User: The site on ribosomal protein bL12 from the Terrabacteria group mixes positive charges, exposed backbone and hydrophobic side chains. How can a nanobody bury that surface while replacing the hydrogen bonds it makes with water?

Target: MAELEKIMEELSELSVLEAADLVKMLEEKWGVSAAAAPVAVAVAGAATEEAVEEKTEFNVVIKDIGPMKIQVIKAVRQLTSLGLKDAKELAETADSNVLEGVGKTAAEEAKKLLEDAGATVELT

Starting nanobody: QLQLVESGGGLVQAGGSMRLSCAASGTISDYQMGWHRQAPGKQRELVAKIGLAVAYYDDSVKGRFTISRDNTKNTVYLQMNSLKVEDTAVYYCAADDLDSDEPAYWGQGTQVTVSS

Predicted structure:
């Protein structure tokens, strides 16, 4: 049986930075992505990289499908594994997440594909 | 016209692993790519499919099979682990040109036989 009480006490002793590092380690170990919560910039003076924290994971969000709906729906299907009906619903829903938790390069390529099809897209 | 050729099938013991490959005659970046299978006496069923970024798996293979694609080699893969006798089937590569809900192009199939 794991000693949950000791684990809780140890977690309570972590600084904000140590907790953020633990989340990253767990995400890699488990192959999942927690909600992106970048470390507070208050430690910028302690480490240069922490002073200029860049997002490493992005969501690709359709803000507006635009006038070329069929082209955008096909672009959503090209990026995802969705069928026609589900891709249509996702593309026509404002603020829908087409991709979640992807790297910067992948997010920018997806945004370009969707914008070339006629959609208004935001990375968040 | 896109042509698809499967390879990598054969005989494997239960619990074993096998990797299928699907070579395409042209660029696949515009397609959802997928693997289907047809066991003797059953209808063809979807196993997995993948767009540029997101994959889908049938519940019967989730956690055991991994679909991937290499658009620079125009090749799709299906890594099959922890194989079961019920995975025995002809496996088909398919390409969906995104105009309908059905794949537009199919390979000839590769036999996978899992023995106990």
């Amino acid at each position: 049986m794991a000693e949950l009480e000791k684990i809780m006490e140890e977690l309570s002793e972590l600084s904000v930075l140590e907790a953020a590092d633990l989340v990253k380690m767990l995400e890699e170990k488990w192959g999942v992505s927690a909600a992106a919560a970048p470390v507070a910039v208050a430690v910028a003076g302690a480490a240069t990289e922490e002073a200029v924290e860049e997002k490493t994971e992005f969501n690709v969000v359709i803000k507006d499908i635009g006038p070329m709906k069929i082209q955008v729906i096909k672009a959503v299907r090209q990026l995802t594994s969705l069928g026609l009906k589900d891709a249509k619903e996702l593309a026509e829903t404002a603020d829908s997440n087409v991709l979640e938790g992807v790297g910067k390069t992948a997010a920018e390529e997806a945004k370009k594909l969707l914008e070339d099809a006629g959609a208004t897209v935001e990375l968040t | 016209q896109l042509q698809l050729v499967e390879s990598g099938g054969g005989l494997v013991q239960a619990g074993g692993s096998m990797r299928l490959s699907c070579a395409a005659s042209g660029t696949i970046s515009d397609y959802q790519m997928g693997w289907h299978r047809q066991a003797p006496g059953k209808q063809r069923e979807l196993v997995a499919k993948i767009g540029l970024a997101v994959a889908y798996y049938d519940d019967s293979v989730k956690g055991r099979f991994t679909i991937s694609r290499d658009n620079t080699k125009n090749t799709v893969y299906l890594q099959m682990n922890s194989l079961k006798v019920e995975d025995t089937a002809v496996y088909y590569c398919a390409a969906d040109d995104l105009d309908s809900d059905e794949p537009a192009y199919w390979g000839q199939g590769t036999q996978v036989t899992v023995s106990s």

Expert: Comparing variants offers clues. All structures and binding changes here are computed, with no experimental confirmation. Numbering runs sequentially along each chain, not by an antibody scheme, and mutations are always the binder's.

User: What does I50L do?

Expert: Ile50, in CDR2, only grazes target Thr80. The mutation is predicted to impair binding. No reliable pose emerges, so contacts cannot explain why.

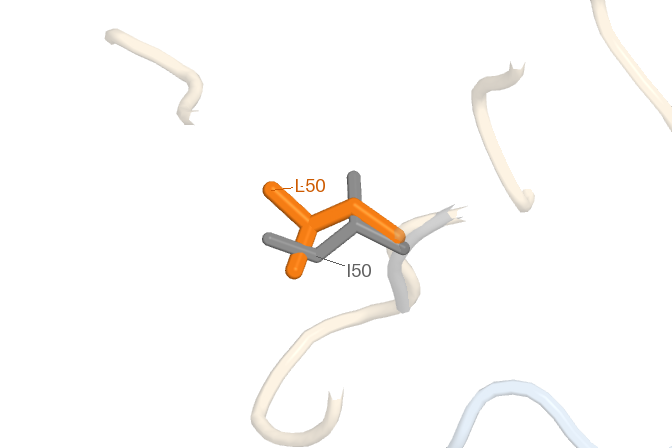
I50L overlaid on the earlier pose, old side chain gray and new orange, with no target residue (otherwise blue) near enough to draw. These views use one predicted model apiece and draw its polar contacts as dashes; the discussion ignores those that don't recur across predictions.

User: And G51Q with V54L?

Expert: In CDR2, Gly51 pairs backbones with target Thr80, while Val54 pairs with target Leu79 and rests against Thr80. Predicted binding is severely impaired, with no dependable pose. Glutamine may not fit where glycine sits, though either mutation could be responsible.

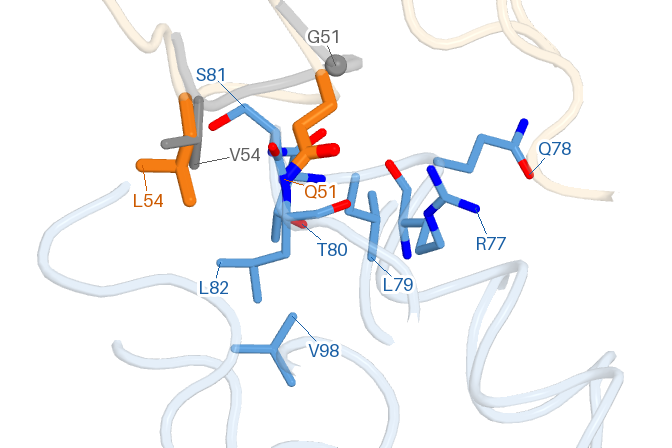
G51Q and V54L overlaid on the earlier pose, beside target Arg77 through Leu82.

User: What about S29T with A53I?

Expert: The backbone of CDR1's Ser29 hydrogen-bonds to target Gln78; Ala53 pairs backbones with target Leu79 and touches target Leu99. This variant is predicted to improve binding and becomes the best design so far. The same contacts persist. Isoleucine may cover the hydrophobic patch better, but its effect is not isolated.

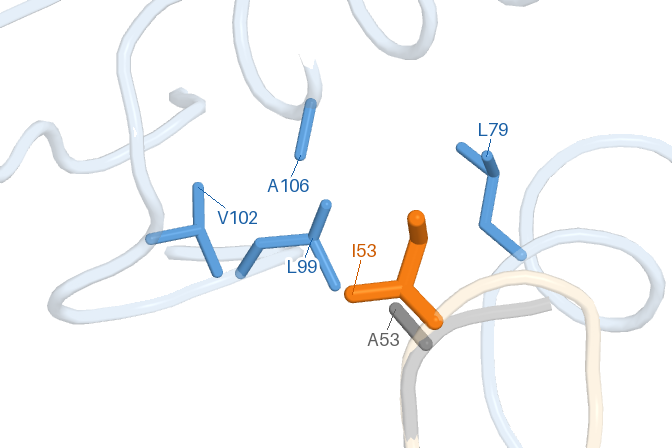
A53I with target Leu79, Leu99, Val102 and Ala106.

User: How does D101S fare?

Expert: Asp101, in CDR3, hydrogen-bonds to the backbone of target Leu84. Serine is predicted to impair binding. It holds no lasting target contact, probably being too short to reach.

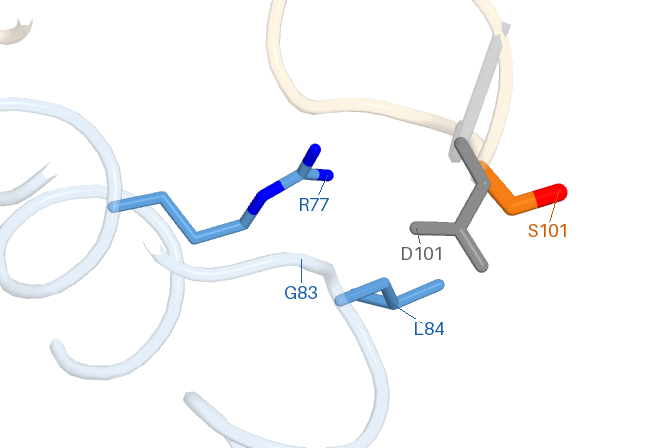
D101S with target Arg77, Gly83 and Leu84.

User: V54I plus Y56M?

Expert: Val54 contacts target Leu79 and Thr80, while Tyr56 skims target Ser81. Predicted binding is essentially unchanged, and neither mutation is kept. Ile54 additionally reaches target Leu99 and Met56 settles against Ser81, apparently without net benefit.

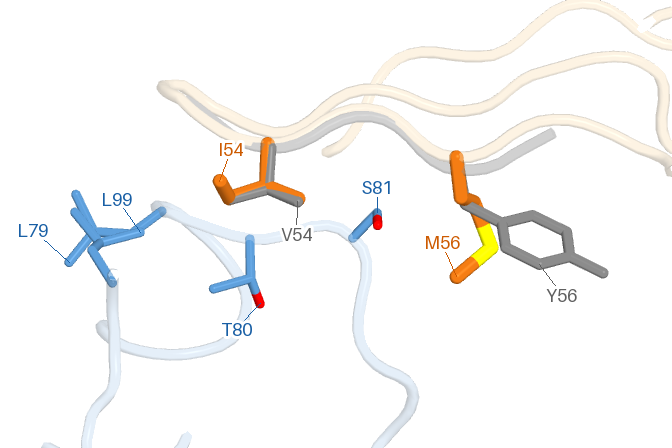
V54I and Y56M with target Leu79, Thr80, Ser81 and Leu99.

User: What happens with T29N and L98I?

Expert: Thr29 bonds through its backbone to target Gln78; CDR3's Leu98 lies against target Arg77 and Gln78. The pair is predicted to impair binding. Ile98 trades Gln78 for target Lys74, and although binder Gln32 gains a hydrogen bond, binder Asp30, Lys49 and Gly51 lose theirs. Branching nearer the backbone may shift the fit.

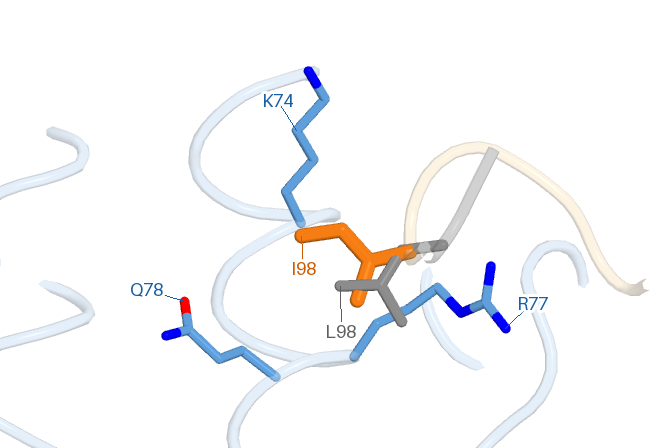
L98I with target Lys74, Arg77 and Gln78, the old binder overlaid on the new pose.

User: And V54T alone?

Expert: Val54 pairs backbones with target Leu79 and leans on target Thr80. Threonine is predicted to improve binding, giving the new best design so far. It keeps the pairing and hydrogen-bonds to target Ser81's backbone, while binder Leu52 gains a backbone bond to Leu79. A hydroxyl on a valine-sized side chain likely suits this polar loop.

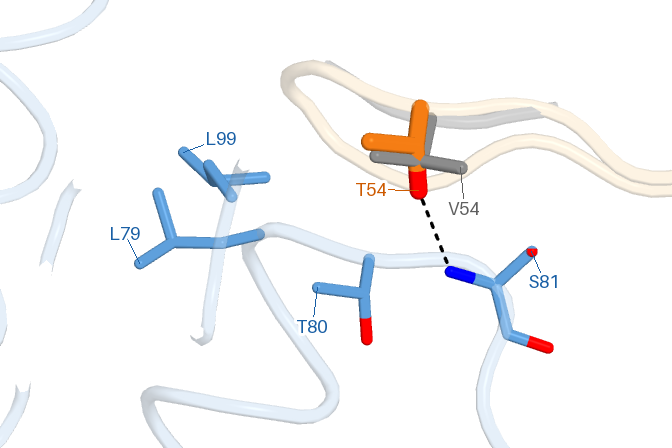
V54T with target Leu79, Thr80, Ser81 and Leu99.

User: What of I53V with D96N?

Expert: Ile53 touches target Leu79 and Leu99, and CDR3's Asp96 forms a salt bridge with target Arg77. Predicted binding improves, so both mutations carry forward. Val53 still reaches Leu99, Asn96 hardly meets Arg77, and binder Gln32 gains a hydrogen bond to that arginine, though binder Lys49 brings a like charge near it. The bridge seems dispensable, but neither mutation can take sole credit.

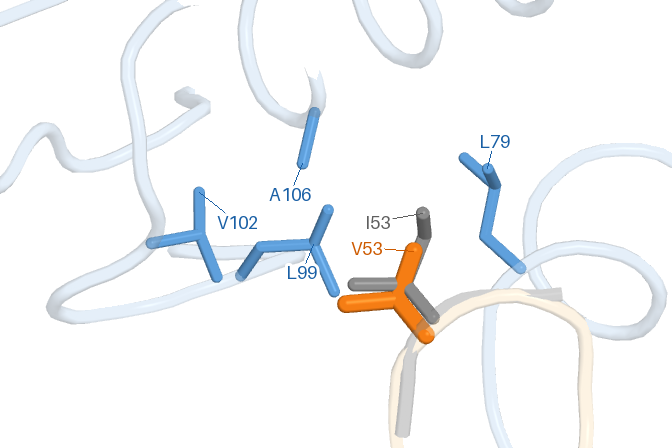
I53V with target Leu79, Leu99, Val102 and Ala106.

User: T54A with A55T?

Expert: Thr54 bonds to the backbone of target Ser81, a residue that binder Ala55 merely brushes. Together they are predicted to impair binding sharply. Ala54 loses that bond, while Thr55's backbone gains one to Ser81. The missing hydroxyl is a plausible cause, though Thr55 may contribute.

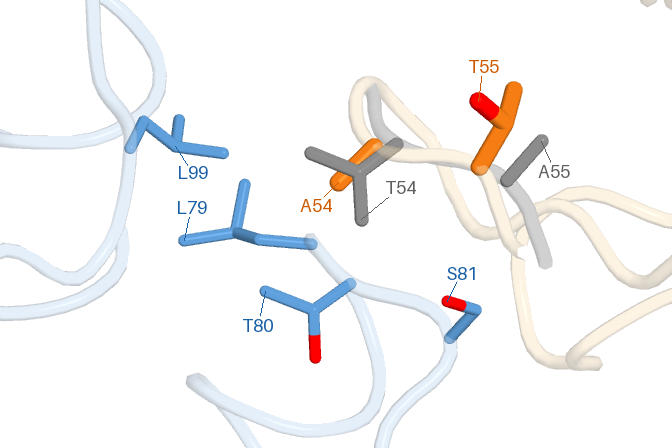
T54A and A55T with target Leu79, Thr80, Ser81 and Leu99.

User: How about T29L and A55I?

Expert: Thr29 meets target Gln78 through its backbone, and Ala55 scarcely reaches target Ser81. Modelled binding stays about level, so the best design so far stands. Both contacts remain as they were, suggesting that these side chains contribute little directly.

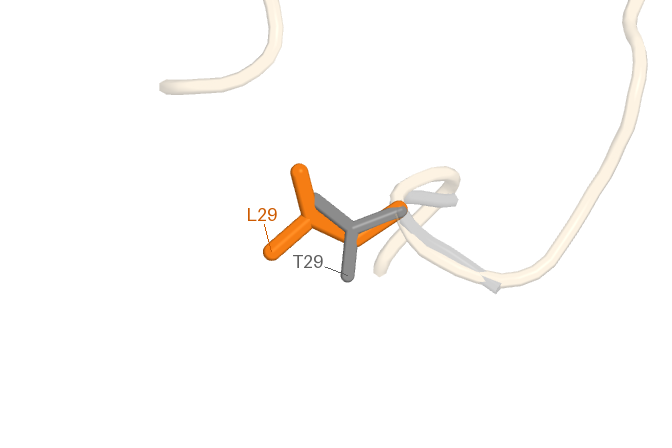
T29L, with no target residue close enough to draw.

User: And T54S with L98P?

Expert: Thr54 bonds to target Leu79 and Ser81; Leu98 spans target Lys74, Arg77 and Gln78. This variant is predicted to impair binding greatly. Ser54 keeps its bonds, but Pro98 packs against Gln78 alone and binder Thr29 loses its bond. Proline probably covers the helix poorly and constrains CDR3.

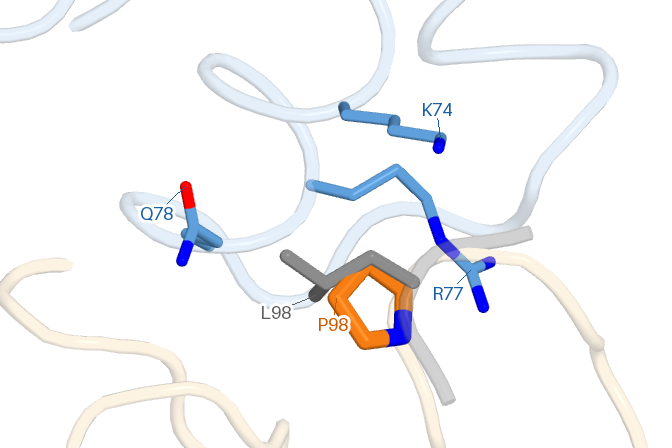
L98P with target Lys74, Arg77 and Gln78.

User: What does Q32Y do?

Expert: Gln32, in CDR1, hydrogen-bonds to the backbones of target Arg77, Thr80 and Leu82, and to the arginine's side chain. Tyrosine is predicted to impair binding. It retains the side-chain bond and packing but loses the backbone bonds, which presumably need glutamine's compact amide.

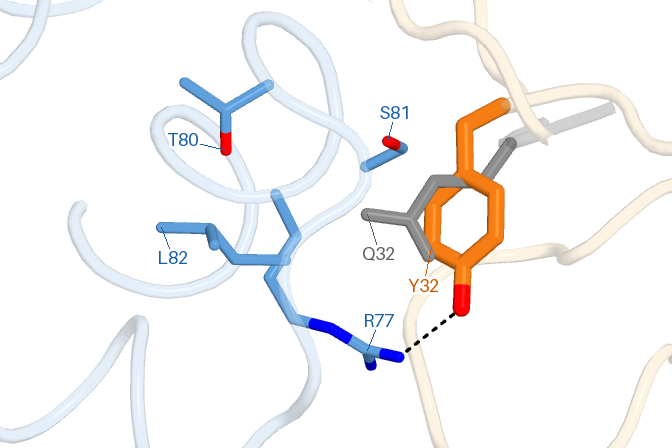
Q32Y with target Arg77, Thr80, Ser81 and Leu82.

User: T29S plus L52I?

Expert: Thr29 bonds to target Gln78, while Leu52 both packs and pairs backbones with target Gln78 and Leu79. Predicted binding is heavily impaired. Those contacts survive, yet binder Lys49 loses its hold on target Ser81. Isoleucine's branching may displace CDR2, although T29S could share the blame.

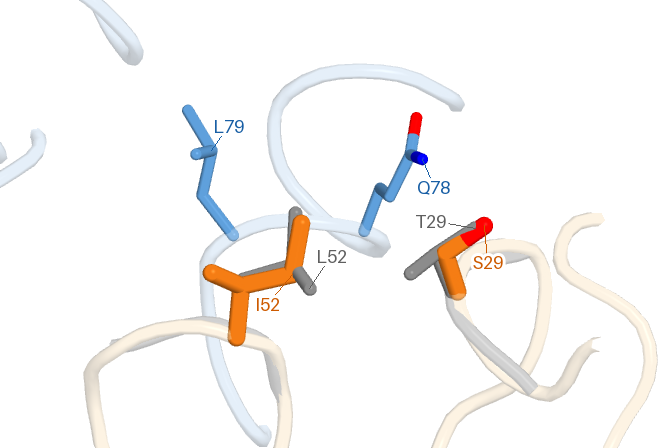
L52I and T29S with target Gln78 and Leu79, the old binder overlaid on the new pose.

User: What about A55T with L98Y?

Expert: Ala55 grazes target Ser81, and Leu98 covers target Lys74, Arg77 and Gln78. The combination is predicted to impair binding markedly. Thr55 gains a backbone bond to Ser81 and Tyr98 keeps leucine's partners, but binder Asp99 loses its salt bridge to Lys74. The ring may crowd that charge pair.

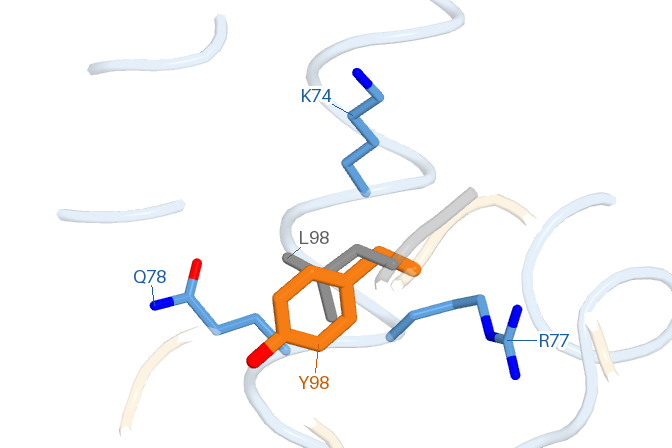
L98Y with target Lys74, Arg77 and Gln78.

User: And G51R with L98V?

Expert: Gly51 lightly borders target Gln78 through Ser81, while Leu98 lies on the target helix. Expected binding is drastically impaired, and no trustworthy pose results. Arginine may overfill glycine's space, and valine may be too short to replace leucine.

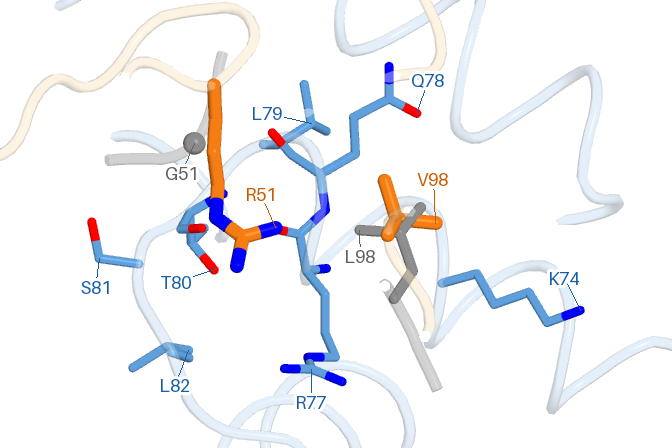
G51R and L98V with target Lys74 and Arg77 through Leu82.

User: How do D99R and D101V fare?

Expert: Asp99 and Asp101 form salt bridges with target Lys74 and Arg77, respectively. Replacing both is predicted to impair binding severely. The pose is uncertain, but removing two acids and adding a positive charge likely conflicts with this basic patch.

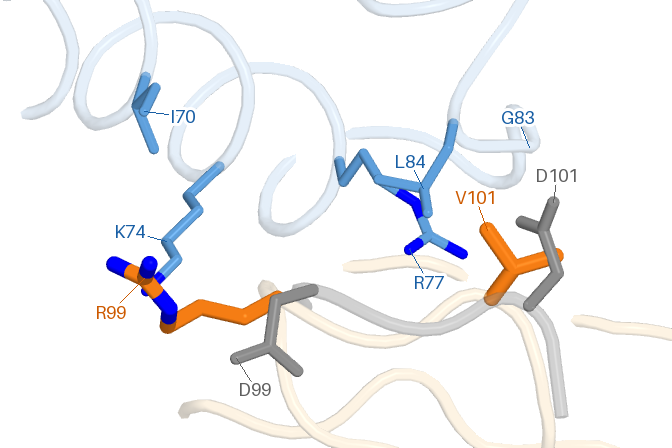
D99R and D101V overlaid on the earlier pose, near target Lys74, Arg77 and Leu84.

User: Q32R with A55T?

Expert: Gln32 bonds to target Arg77, Thr80 and Leu82; Ala55 just reaches target Ser81. Predicted binding is strongly impaired, with no convincing pose. The new arginine may break that network and repel Arg77, though A55T is never tested alone.

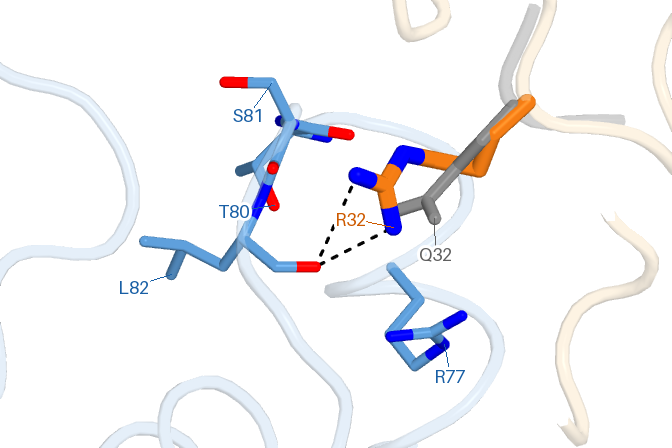
Q32R with target Arg77, Thr80, Ser81 and Leu82.

User: Which design comes out best?

Expert: The one carrying S29T, A53V, V54T and D96N, which together are predicted to improve binding greatly over the start.

Its sequence: QLQLVESGGGLVQAGGSMRLSCAASGTITDYQMGWHRQAPGKQRELVAKIGLVTAYYDDSVKGRFTISRDNTKNTVYLQMNSLKVEDTAVYYCAANDLDSDEPAYWGQGTQVTVSS

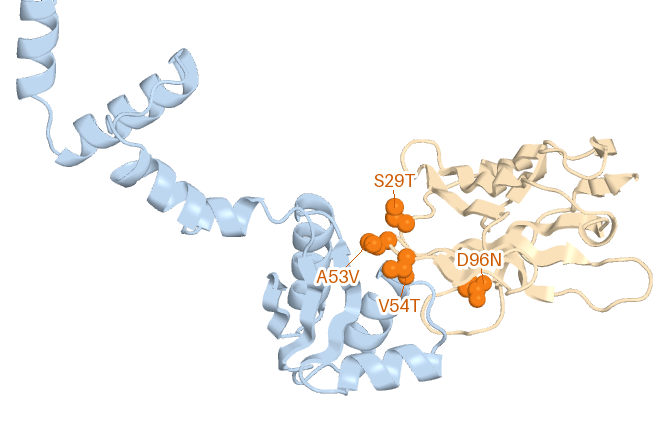
The final complex, target pale blue and binder pale orange, with side chains that differ from the start as orange spheres.

User: So what does this target want?

Expert: The predictions favor a CDR2 that pairs backbones with target Gln78 and Leu79, using tiny Gly51, Leu52, a modest hydrophobic residue at 53 against target Leu99, and Thr54 bonding to target Ser81. They also favor binder Gln32's amide against exposed target backbone, binder Leu98 across the helix, and acidic binder residues 99 and 101 facing target Lys74 and Arg77.

They disfavor leucine at binder position 50, tyrosine at 32 and serine at 101. Less certainly, since the evidence comes from paired mutations, they argue against bulk at 51, isoleucine at 52, threonine at 55, replacing Leu98, and adding positive charge near the basic helix.